The target is the ribosomal silencing factor RsfS from Actinomycetes.

Target sequence: MSLPDATSQLASLVARAAHDRGGINPVLVDVTSKLALSDAFVVVSAPTDRQVRAIAEDIMDRIWAEHQRRPTHIEGRAEGTWVLLDYSELLVHVLSEDEREYYALERLWGDCPAVPIGVDTDEARAAAAERAAAHGVEASQ

Starting nanobody, numbered sequentially along its chain: QLQLVESGGGLVQAGGSMRLSCAASRNFKYYRLGWHRQAPGKQRELVAKIIRTSTDYADSVKGRFTISRDNTKNTVYLQMNSLKVEDTAVYYCAALDVLTMREYWGQGTQVTVSS

A model of the two together, with the target as the first chain:
Amino acid sequence: MSLPDATSQLASLVARAAHDRGGINPVLVDVTSKLALSDAFVVVSAPTDRQVRAIAEDIMDRIWAEHQRRPTHIEGRAEGTWVLLDYSELLVHVLSEDEREYYALERLWGDCPAVPIGVDTDEARAAAAERAAAHGVEASQ
Amino acid sequence: QLQLVESGGGLVQAGGSMRLSCAASRNFKYYRLGWHRQAPGKQRELVAKIIRTSTDYADSVKGRFTISRDNTKNTVYLQMNSLKVEDTAVYYCAALDVLTMREYWGQGTQVTVSS
């Protein structure tokens, strides 16, 4: 079973925002088969509290720019060692590297589908750009 | 290990009111909390959920049911007004620890609405 298209699209936007700010190993986990109060979450990390906060802010800015949505709930924004952004259909965890190892969220990945999303997003974008170049400059205008 | 214990269920006449309580064995500050119900022969469904002060409801209960929480008592409530026979179900309290992504369930409390 796959996640709804809207949830997958939101997760891809999160991964792109995180990657552009130096986020490490963004992963999307589909928990629809295990959890009643969540469908999916993204986890991404960064080396410092300042980078964690910067990634979280950029995620919120991009979701606002594209979808005019704010998180229903934010935890840890000021401290920056772990920031949770709750977008209802998607929970977004931005953690320091140390906090990511400590919480070991990967235990939830046992029998749940998990997808590295930053790499797939970048490859898809690169492939699309190569395709556009092969069809000539500004073919999509 | 979080334990959840529901109380307040029972028999009520249609049009009546009832308040369910769910006591948690420890602080649930970081938990997404919810009430679910399962009528005989039906799948369990979400009734209401709350994170901090943000609430969301199933369409079938909007305007009639209210979820709330008291963090000092580690208790989540479901106020049910204008009850209908179709509200008859076992009601379950659920809590998702959003830090660990672990979900906990109570054993349920029966609500029976008679016409």

All structures and binding effects described here are computed predictions, and none has been measured.

What happens when the nanobody's CDR3 loop takes the mutation T100F?

Prediction: The design ranks worse, so the starting nanobody remains the parent sequence. Binder Thr100 only grazes target Leu105 and Leu108. With the much larger phenylalanine, the model cannot place the binder reliably, leaving no contacts to explain the loss.

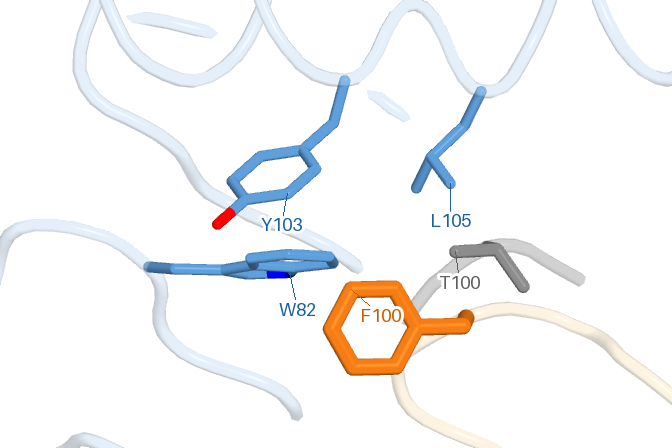
T100F near target Trp82, Tyr103 and Leu105, with the old side chain gray, the new one orange and target residues blue. Here and below, any dashes link polar atoms that lie close in one sampled model; some don't hold up in repeat predictions, and the text doesn't count them.

What does V98P do in the same loop?

Prediction: The effect is positive, and Pro98 enters the parent sequence. Like valine, proline rests against target Leu84 and Leu91 and makes a backbone hydrogen bond to target His93, while binder Leu96 gains a contact with target Ser38. Proline's ring restricts the backbone, so it may hold the loop in a shape that suits these hydrophobic strand residues.

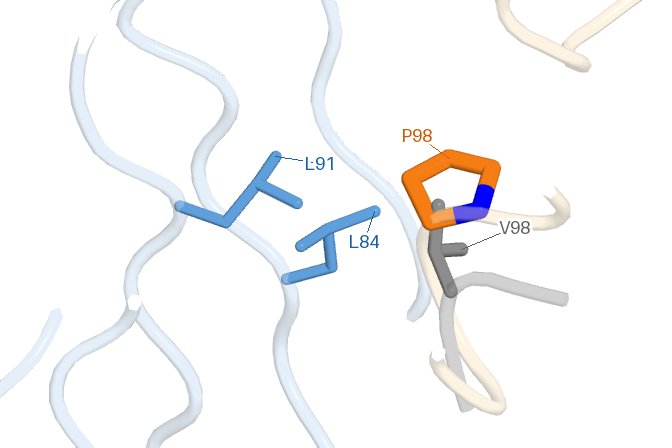
V98P beside target Leu84 and Leu91.

How does E103I, farther along CDR3, fare?

Prediction: It ranks far worse and is dropped. Binder Glu103 lies against Leu35 and Ala36 in a target loop and hydrogen-bonds to the backbone of Ala36 and Leu37. The variant has no dependable modelled complex, but isoleucine's side chain cannot form hydrogen bonds, which is a plausible cause.

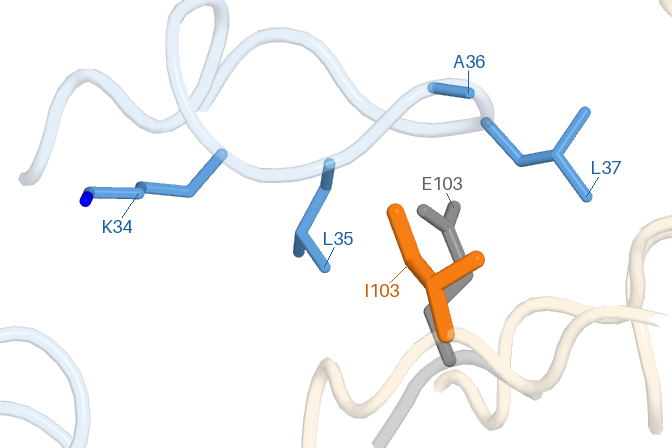
E103I overlaid on the parent's pose, near target Lys34, Leu35, Ala36 and Leu37.

What if P98S puts a small polar residue in CDR3?

Prediction: By the model, the nanobody is far less likely to bind, and Pro98 stays. Serine keeps the contact with target Leu91 and the backbone bond to His93, but loses Leu84. Binder Leu96 also leaves target Ser38. New contacts from binder Tyr30, His36 and Arg52 do not compensate, suggesting that proline's nonpolar surface or rigidity matters more.

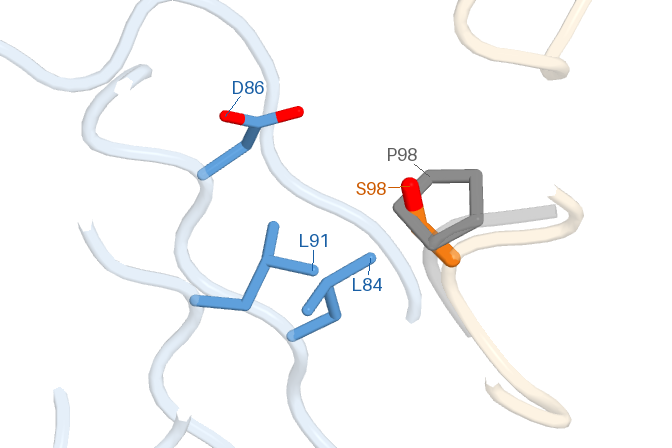
P98S with target Leu84, Asp86 and Leu91.

What comes of E103D, which keeps the charge on a shorter side chain?

Prediction: The effect is negative, so the parent sequence keeps Glu103. Aspartate still touches target Leu35 but loses the Ala36 contact and the hydrogen bonds to that loop's backbone. Binder Trp105 loses target Ala36 too, although binder Lys49 and Met101 gain contacts. Taken with E103I, this suggests the position needs both a hydrogen-bond acceptor and glutamate's reach.

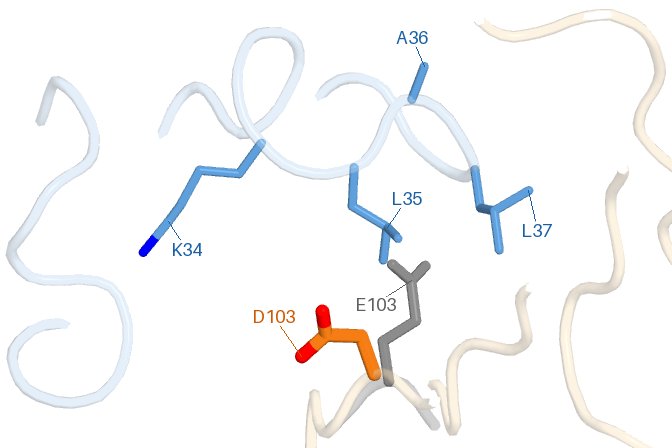
E103D alongside target Lys34, Leu35, Ala36 and Leu37.

How does the nanobody respond to P98L?

Prediction: It ranks far worse, and proline is retained. Leucine still meets target Leu84 and Leu91, but the backbone bond to His93 disappears. Among other shifts, binder Leu96 and Met101 lose target Ser38 and Trp109, respectively. Hydrophobicity alone seems insufficient, and a longer, more flexible residue may displace its neighbors in the loop.

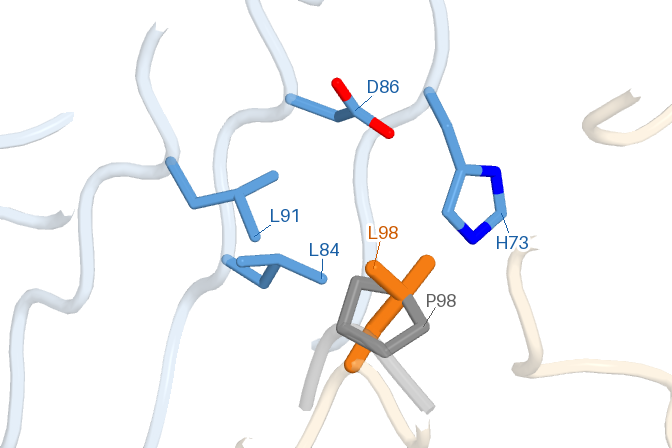
P98L among target His73, Leu84, Asp86 and Leu91.

In CDR1, what follows when R32K trades one positive residue for another?

Prediction: The mutation is expected to be very harmful and is set aside. Binder Arg32 forms a salt bridge with target Asp86, hydrogen-bonds to the backbone of Leu37 and Ser88, and lies against those two residues and Leu91. Lysine yields no trustworthy pose. Its single amino group probably cannot reproduce the network made by arginine's broad, flat guanidinium group.

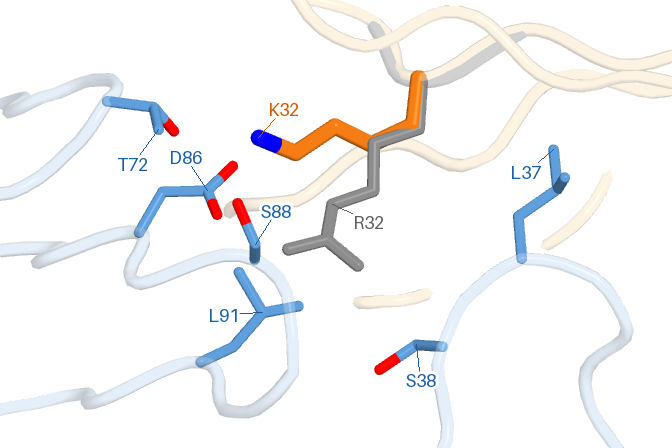
R32K overlaid on the parent's pose, with target residues including Leu37, Asp86, Ser88 and Leu91.

Back in CDR3, what is the effect of L99V?

Prediction: The variant is modelled to bind worse, so Leu99 remains. Leucine leans on target Trp82, whereas valine touches target Glu75 and Leu84 instead, and binder Leu96 loses target Ser38. Valine is shorter and branches next to the backbone, a shape that may fit this surface less well.

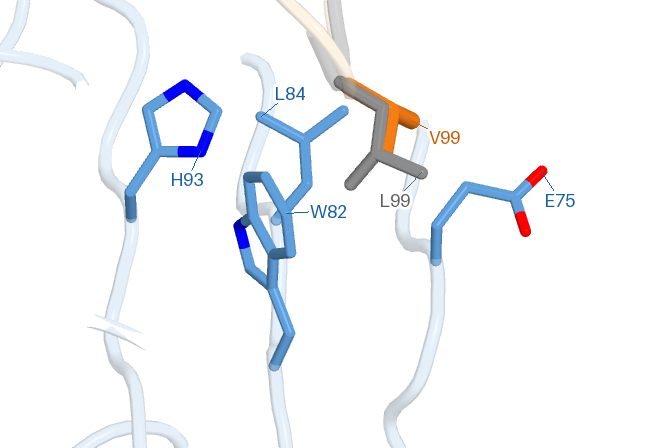
L99V near target Glu75, Trp82, Leu84 and His93.

Where does T100V leave the design?

Prediction: It ranks about the same, and the parent sequence is unchanged. Threonine brushes target Leu105 and Leu108, and the similarly sized valine brushes only Leu105. Threonine's hydroxyl therefore appears to contribute little.

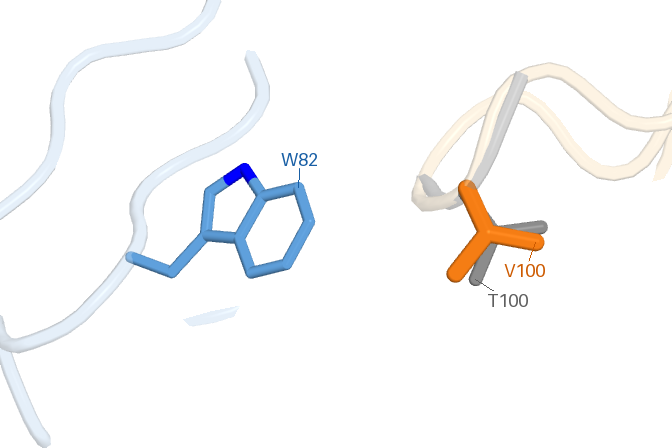
T100V with target Trp82.

What does T100F do in the current parent sequence?

Prediction: The design ranks better, and Phe100 is carried forward. Where threonine only skims the target, the phenyl ring now settles against target Trp82, pairing two aromatic side chains. The parent differs from that of the first round only by V98P, so proline may arrange the loop in a way that accommodates the ring. A mutation's predicted effect can reverse when a neighbor changes.

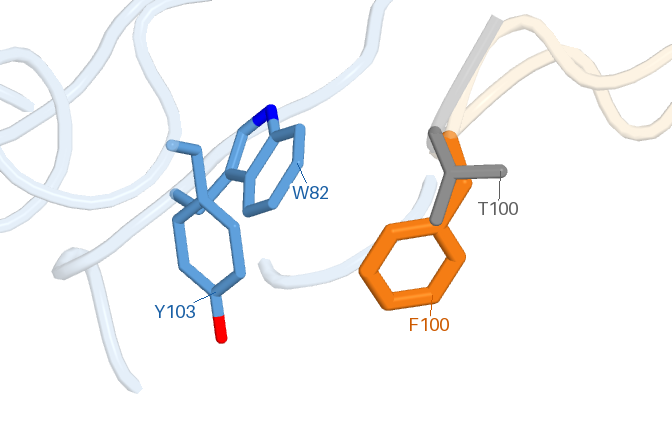
T100F beside target Trp82 and Tyr103.

What happens when L99I swaps leucine for its isomer?

Prediction: The effect is negative, and leucine stays. Binder Leu99 now contacts target Trp82 and Leu84. Isoleucine keeps both and adds Glu75, so lost contacts do not explain the result. Both isoleucine and valine branch next to the backbone and approach the charged target Glu75, and either feature may be unfavorable.

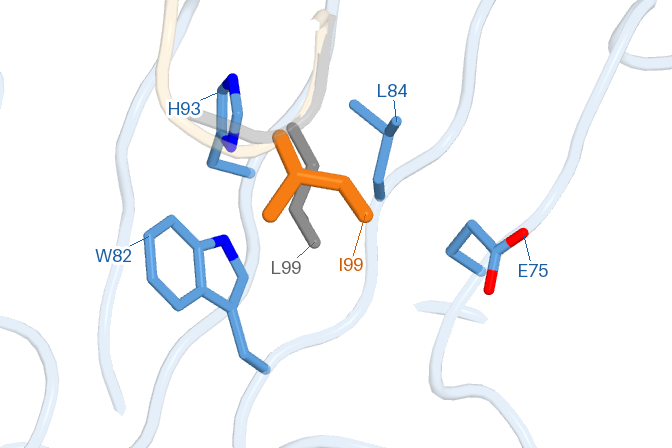
L99I among target Glu75, Trp82, Leu84 and His93.

What if F100G removes a side chain altogether?

Prediction: The model makes binding far less likely, and Phe100 is kept. Glycine has no ring to lay against target Trp82, and no reliable complex emerges. Since threonine and valine are tolerated here with hardly any contact, glycine's added flexibility may also unsettle the loop.

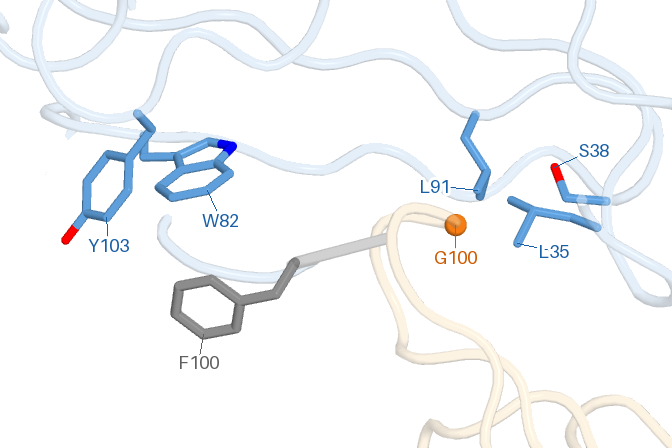
F100G overlaid on the parent's pose, with target residues including Trp82 and Tyr103.

How does G34P, in CDR1, turn out?

Prediction: It ranks far worse and is discarded. Binder Gly34 makes only glancing contact with target Leu37, and the proline variant cannot be positioned with confidence. That faint contact explains little, though proline may distort the nanobody's backbone or crowd the site near binder Arg32.

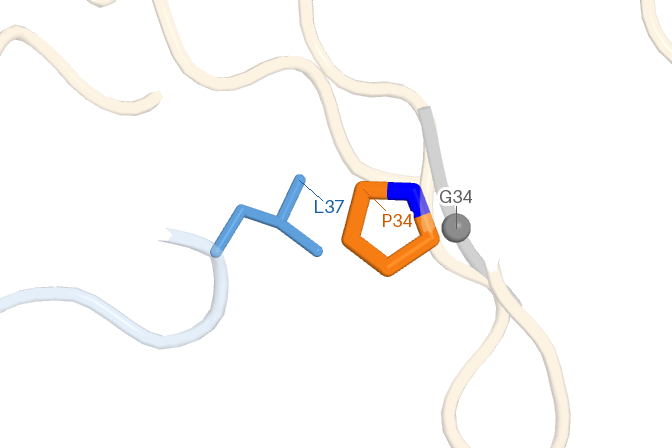
G34P overlaid on the parent's pose, next to target Leu37.

What results from R52D, a charge reversal in CDR2?

Prediction: The mutation is expected to be helpful, and Asp52 joins the parent sequence. Arginine and aspartate both touch target Thr72, so the contacts offer no clear reason. The smaller size or negative charge may suit the surroundings better.

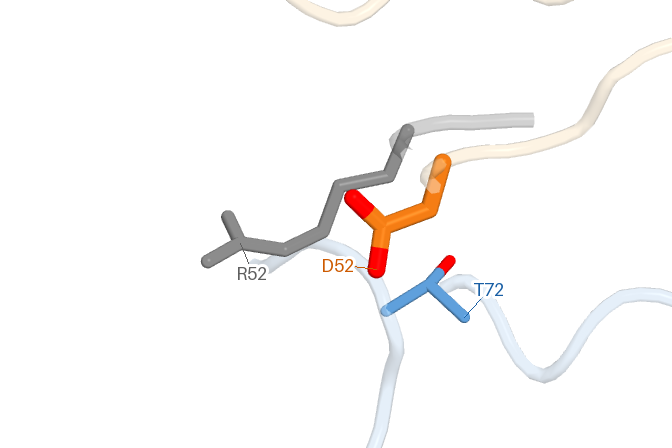
R52D beside target Thr72.

What does P98W, with its large aromatic ring, do to CDR3?

Prediction: The design is computed to bind far worse, and Pro98 stays. Proline sits against target Leu84 and Leu91, while tryptophan leaves the binder's placement uncertain. Its bulk probably exceeds the available space, in keeping with the leucine result.

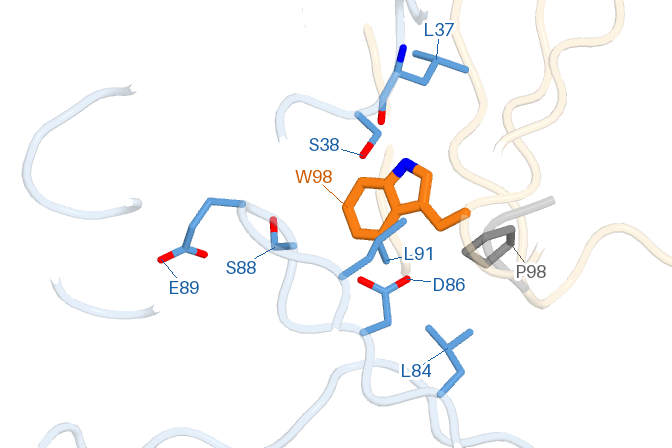
P98W overlaid on the parent's pose, with target residues including Leu84, Asp86 and Leu91.

The best design combines V98P, T100F and R52D. It ranks far better than the starting nanobody, and its interface is predicted with confidence.

Final sequence: QLQLVESGGGLVQAGGSMRLSCAASRNFKYYRLGWHRQAPGKQRELVAKIIDTSTDYADSVKGRFTISRDNTKNTVYLQMNSLKVEDTAVYYCAALDPLFMREYWGQGTQVTVSS

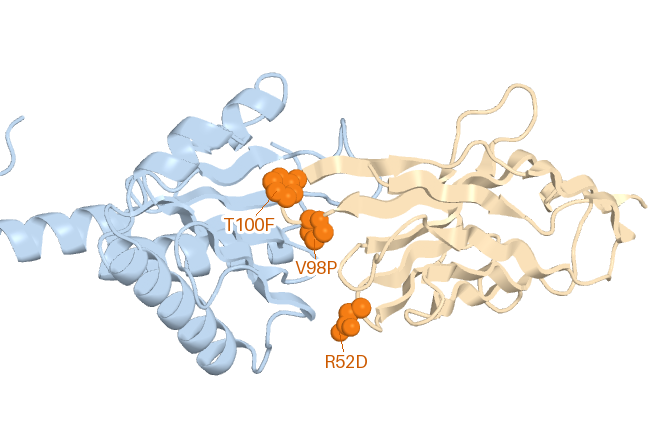
The final complex, with the target pale blue, the binder pale orange and side chains that differ from the start shown as orange spheres.

Against RsfS, the predictions favor a hydrophobic CDR3 laid across the target's strands. Compact, rigid Pro98 covers target Leu84 and Leu91, and Leu99 meets target Trp82 and Leu84. With Pro98 present, aromatic Phe100 also engages target Trp82. Binder Met101, never varied here, extends this patch to target Phe41, Leu91, His93 and Trp109.

They also favor polar side chains of particular shapes: binder Arg32 for target Asp86 and the backbone of Leu37 and Ser88, and binder Glu103 for the target backbone at Ala36 and Leu37. At binder position 52, aspartate is preferred to arginine.

In the binder, the predictions argue against serine or bulky residues at 98, valine or isoleucine at 99, glycine at 100, proline at 34 and isoleucine at 103. Even replacements that preserve charge, lysine at 32 and aspartate at 103, are predicted to weaken binding.